# A minibinder against an IS200-like transposase domain

The surface this binder covers combines a helix, the loop leading into it, and a loop near the target's N-terminus that runs beside a sheet. The target is a transposase IS200-like domain-containing protein from Campylobacterota, and the binder has 71 residues, with its contacts coming from strands and loops.

Target sequence: MSNYTRLYLDGYSYFITIVTQGRNPILIDNISLLRDSFKRSKQRYDYHIDAIIILPDHIHMIITPKHPQDYSKIITHIKRSFVYGLDKNLKEEAREKLTSSSYHRKLSGIWQKRFYEHTIRDEKDWLEKMNYIQHNAVKHEYAETWKQWQYSSFIKNP

Starting binder: DEREVPAVLFPPKGRPPLRLRFSLDGSSPKVELSPELRKDVNELFPVAARIDGEWKSATARIDENGRVRLE

All structures and binding outcomes here come from computation, not experiment. Each variant is built on and compared with the baseline, the best design so far, and its substitutions are kept only if it becomes the new baseline.

## F10->R + W55->L

Binder F10 rests on target R121, D122, E123 and W126, and binder W55 on target W126 and M130. What happens when both rings go?

The modelled interaction gets far weaker, and no reliable complex emerges. Losing aromatic cover around target W126 is a plausible cause, though either substitution could be responsible.

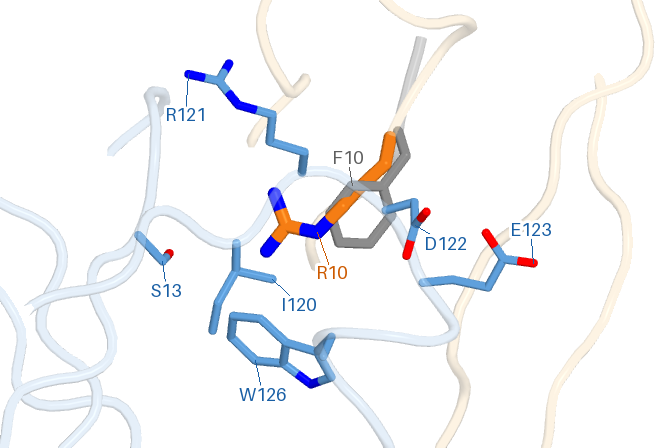
F10->R overlaid on the baseline pose near target R121, D122, E123 and W126, with the old side chain gray, the new one orange and target residues blue. Here and below, any dashes link polar atoms that lie close in one sampled model; the text follows the consensus of the predictions, so the two can differ.

## R19->E + V31->L

Binder R19 lies against target Y8, L9, T64 and W126, hydrogen-bonds to S13 and T64, and forms a salt bridge with D50. Its backbone bonds to target D10. Binder V31 has no stable contact. How does this pair fare?

It is strongly disfavored by the calculation, leaving the binder's placement uncertain. Glutamate would plausibly be repelled by target D50.

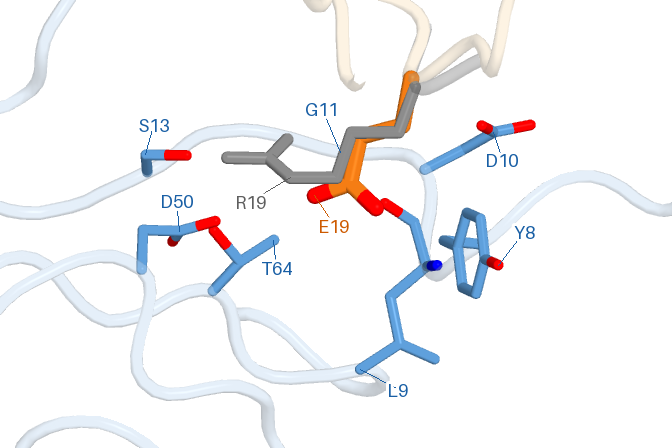
R19->E overlaid on the baseline pose near target D10, S13, D50 and T64.

## R19->A + R50->M

Alanine removes most of the binder side chain that reaches target S13, D50 and T64, while binder R50 only grazes target F154. What is the effect?

The pair is predicted to be harmless. A19 retains target Y8, L9 and the backbone bond to D10, and M50 makes no lasting contact. The salt bridge appears dispensable, at least in this combination.

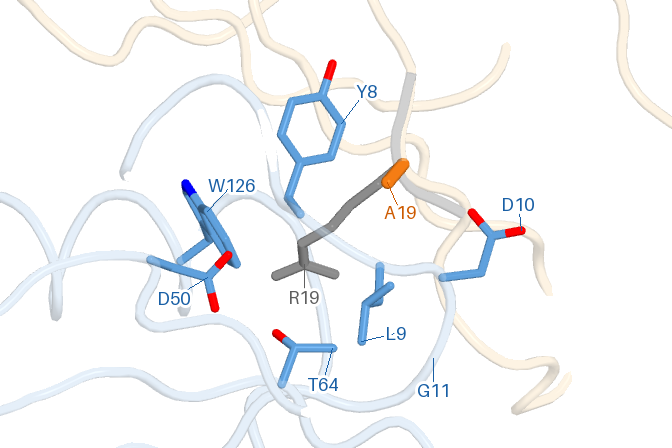
R19->A with target Y8, L9, D10 and D50.

## L18->I + R19->M

Binder L18 brushes target D10, next to R19 and its polar network. How do isoleucine and methionine do here?

They underperform in silico. I18 loses contact, and M19 touches only target W126. Binder A48 gains target L127, but binder P17 loses its backbone bond to target G11. Unlike alanine, methionine may crowd the loop without supplying arginine's hydrogen bonds.

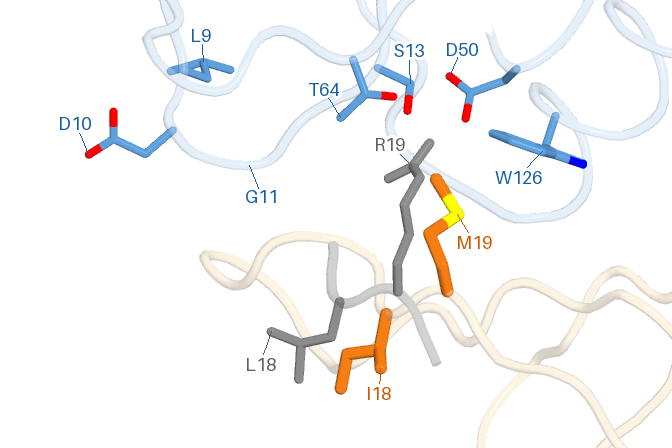
R19->M and L18->I with target D10, G11, D50 and W126.

## E4->L + R19->Y

Binder E4 has no regular partner, whereas R19 reaches target S13, D50 and T64. What do leucine and tyrosine bring?

This variant is predicted to bind worse. L4 meets target Y4, and Y19 sits against target L9, T64 and W126 and bonds to S13. Yet binder P17 again loses its bond to target G11, suggesting that uncharged bulk fits poorly here.

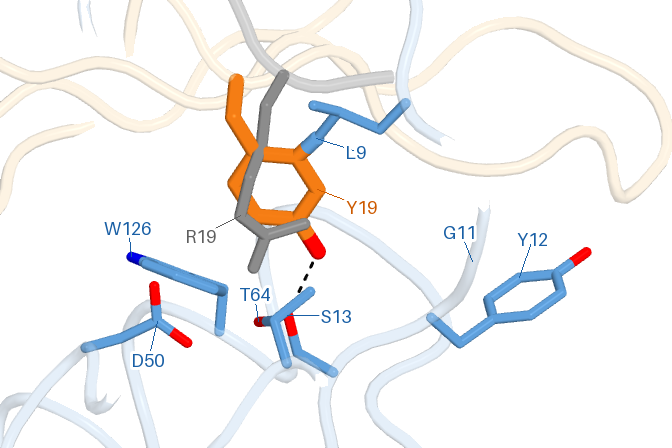
R19->Y with target L9, S13, T64 and W126.

## R15->F + V31->A

Binder R15 skims target Y12, and V31 has no persistent contact. Does changing them matter?

The modelled interaction gets weaker. F15 still only skims Y12, and A31 gains nothing. The binder shifts, and its R19 trades target L9 for a salt bridge with D10, while its P17 loses the bond to target G11. The cost may therefore be indirect.

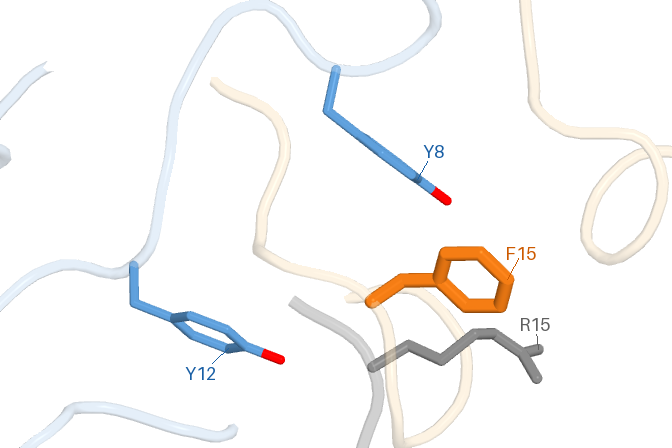
R15->F with target Y8 and Y12.

## S23->T + E43->R

Neither binder residue holds a contact with the target. What follows from an added methyl group and a reversed charge?

Predicted binding is essentially unchanged, and neither new residue engages. The pose shifts, gaining contact with target L127 and F154 but losing binder R19's backbone bond to target D10, changes that may offset each other.

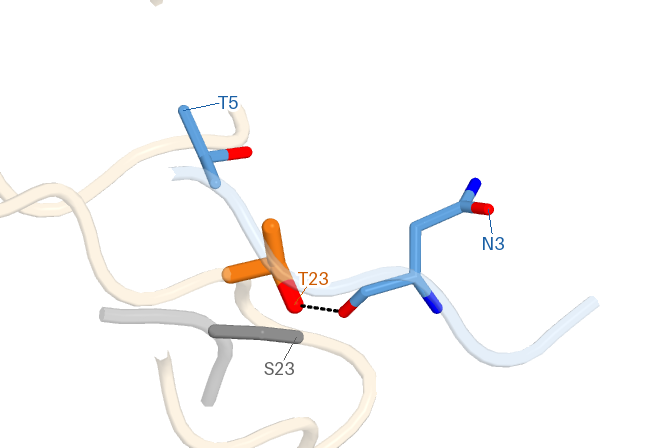
S23->T with target N3 and T5.

## S28->N + R50->K

Binder S28 lacks a target partner, and R50 sits just within reach of target F154. How are these conservative substitutions received?

The calculation shows no real preference. Neither N28 nor K50 contacts the target consistently, so probably little is at stake.

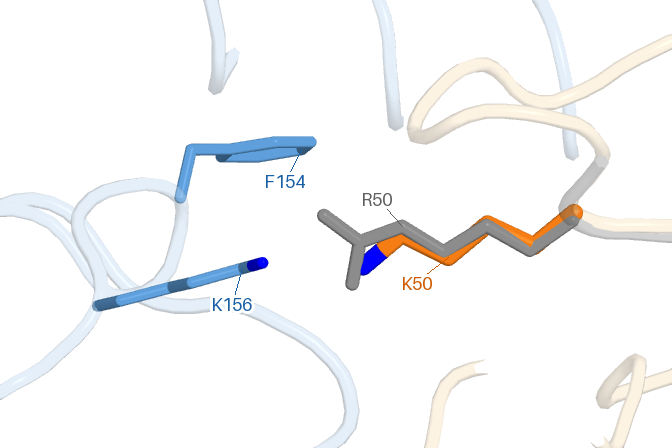
R50->K with target F154 and K156.

## P16->V + S57->E

Binder P16 nestles against target G11 and Y12, while S57 lightly touches target E123 and L127. What do valine and glutamate do?

Together they are predicted to be harmful. V16 adds a backbone bond to target G11 and reaches T64, while E57 only brushes target L127. The binder moves, however, and its R19 loses bonds to target D10 and S13. Lost proline rigidity or an acid near target E123 could be responsible.

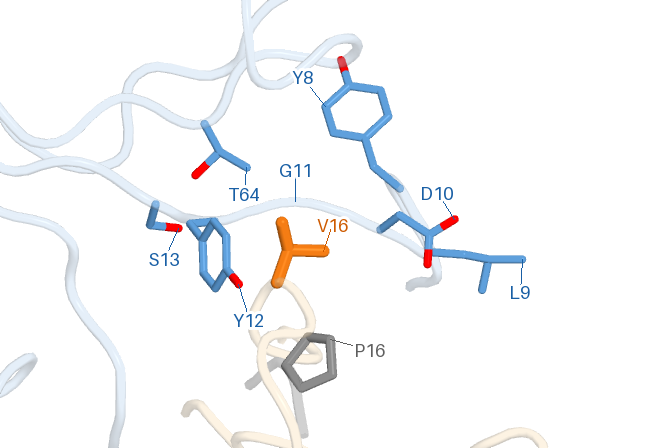
P16->V with target G11, Y12 and T64, the old binder overlaid on the new pose.

## P17->Q + L20->V

Binder P17 lies on target G11 and Y12, bonding backbone to backbone with G11. Binder L20 has no steady partner. What comes of replacing both?

The variant performs about equally in silico. Q17 keeps proline's contacts and adds a hydrogen bond to target S13, while V20 grazes target Y8. The backbone bond may matter more than the side chain.

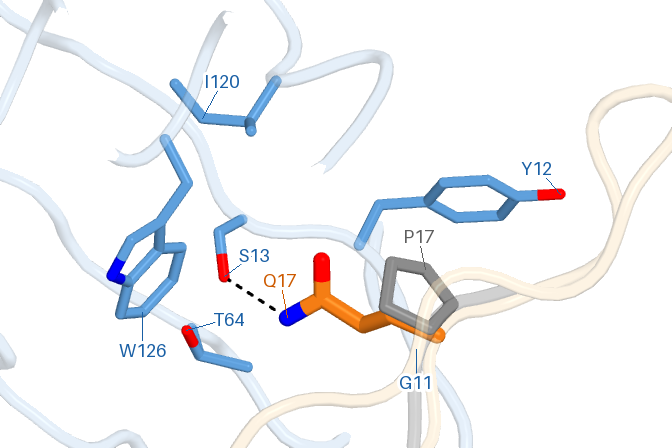
P17->Q with target G11, Y12 and S13.

## R21->Q + A48->P

Binder R21 leans on target Y8, and A48 on target W126. How do glutamine and proline compare?

The calculation disfavors them. P48 extends to target E123 and L127, but Q21 loses Y8 and binder R19 loses target L9. Looser loop contact may contribute, as may proline's poor fit in a strand.

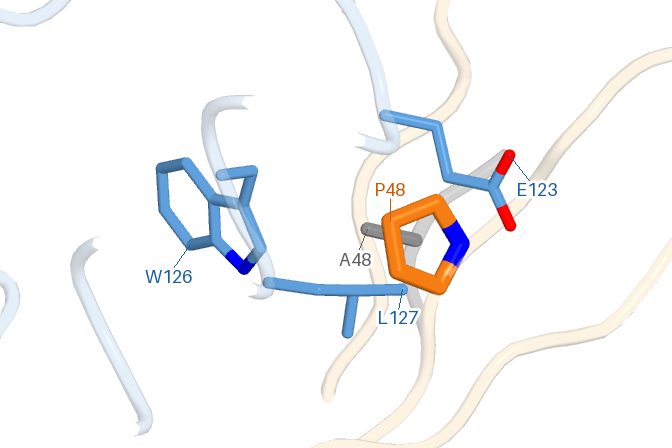
A48->P with target E123, W126 and L127.

## K30->E + R69->Y

Binder K30 marginally contacts target Y4 and T5, and R69 has no stable contact. Does removing their positive charges make a difference?

The modelled interaction stays about level. E30 skims target N3, Y4 and T5, and Y69 remains unengaged, consistent with peripheral roles. Binder R21 gains target L7, while binder R19 loses target L9 and its backbone bond to D10.

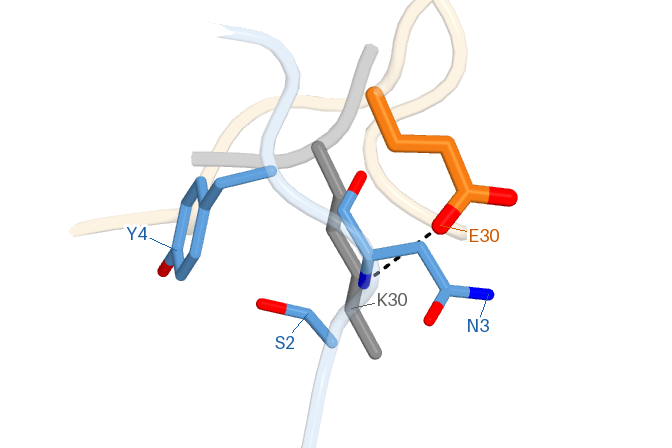
K30->E with target S2, N3 and Y4.

## F10->L + P29->A

Binder F10 spans target R121, D122, E123 and W126, while P29 has no lasting partner. What happens with leucine and alanine?

Predicted binding is far worse, with no trustworthy pose. Alongside the arginine result, this suggests that position 10 needs a flat ring and not just hydrophobicity, although neither substitution is tested alone.

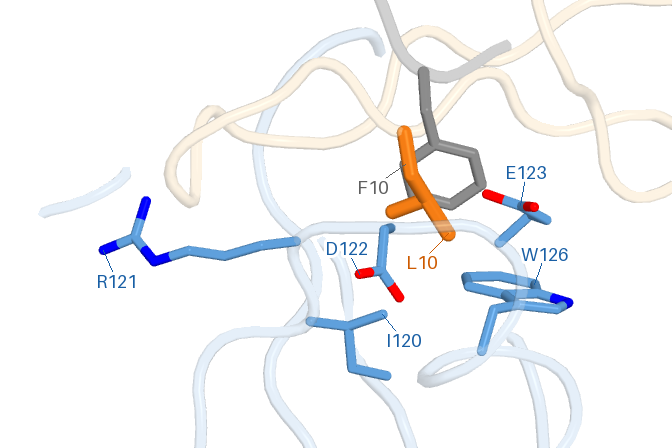
F10->L overlaid on the baseline pose near target R121, D122, E123 and W126.

## R21->F + R67->E

Binder R21 rests against target Y8, and R67 has no consistent contact. What does exchanging these arginines do?

The variant outperforms the baseline in silico and replaces it, so both substitutions carry forward. F21 merely grazes target T5, and E67 finds no partner. These contacts do not explain the gain.

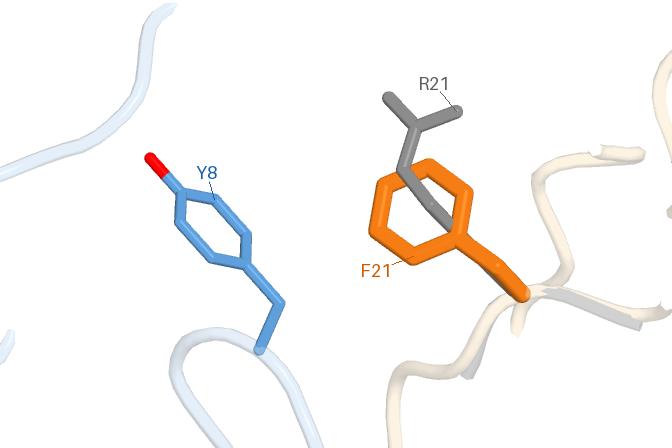
R21->F with target Y8.

## E32->M + P46->H

Binder E32 brushes target Y4, and P46 sits against target E123. How do methionine and histidine fare?

They are predicted to be very harmful, and no dependable pose is found. Histidine may be too large beside the target helix, or the binder strand may need proline's rigidity. M32 could also contribute.

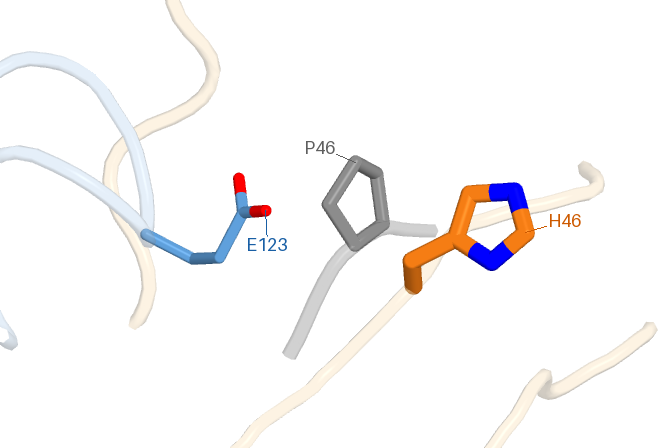
P46->H overlaid on the baseline pose near target E123.

## G14->M + L18->V

In the current baseline, binder G14 just touches target Y12, and L18 lies on target D10. What results from enlarging one and shortening the other?

The pair underperforms in silico, although M14 makes a backbone bond to Y12 and V18 keeps D10. The contacts offer no clear explanation, but the binder loop may need glycine's flexibility.

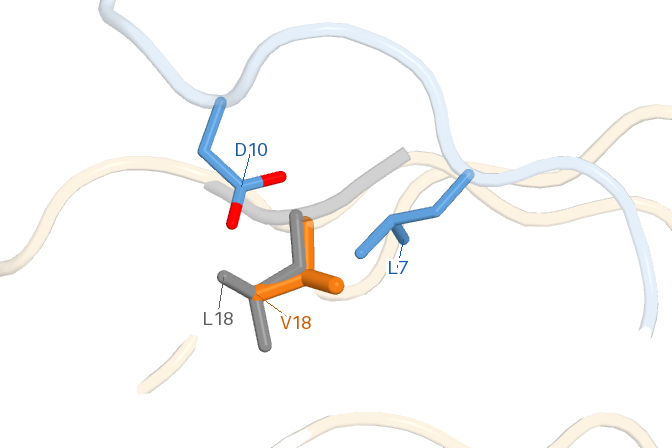
L18->V with target L7 and D10.

## F10->Y + L18->F

Binder F10 covers target R121, D122, E123 and W126, and L18 contacts target D10. What do tyrosine and phenylalanine change?

The modelled interaction gets stronger, making this the new baseline. Y10 keeps target R121, D122 and E123 but leaves W126, and F18 grazes target L9 and D10. Binder R19 gains target W126 and a backbone bond to L9, giving up its bond to G11 and its packing on T64. Tyrosine's hydroxyl may suit the charged patch, but the credit belongs to the pair.

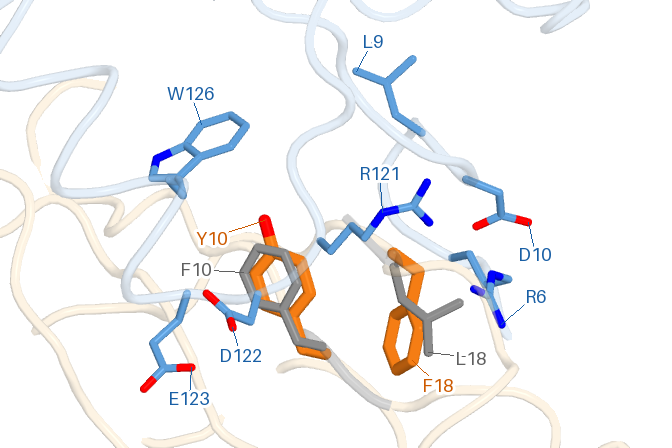
F10->Y and L18->F with target L9, D10, R121, D122, E123 and W126.

## The resulting design

The best design carries F10->Y + L18->F + R21->F + R67->E. It is predicted to bind better than the start, with a confidently modelled interface.

Final binder: DEREVPAVLYPPKGRPPFRLFFSLDGSSPKVELSPELRKDVNELFPVAARIDGEWKSATARIDENGEVRLE

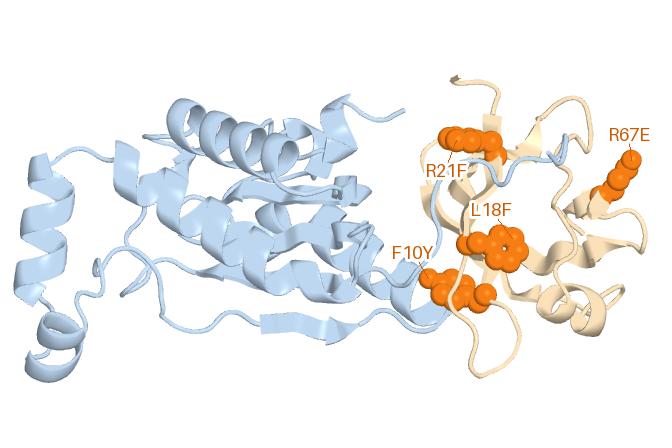
The final complex, with the target pale blue, the binder pale orange and the substituted side chains as orange spheres.

## What this target wants

On the helical side, the predictions favor an aromatic ring at binder position 10 against target R121, D122 and E123. They also favor retaining the nonpolar group of binder V8, P46, A48 and W55, which covers target E123, W126 and M130.

Along the N-terminal loop, they favor keeping binder P16 on target Y12 and the backbone bond from position 17, whether proline or glutamine, to target G11. Arginine at binder position 19 matches target S13, D50 and T64, though alanine is tolerated. The best design has phenylalanine at 18 and 21, with F21 resting on target Y8.

Since all substitutions come in pairs, individual preferences remain inferences. The calculations argue against arginine or leucine at binder position 10, an acid or uncharged bulk at 19, histidine at 46 and proline at 48. Added contacts alone do not ensure better predicted binding, especially when existing bonds to the target loop are lost.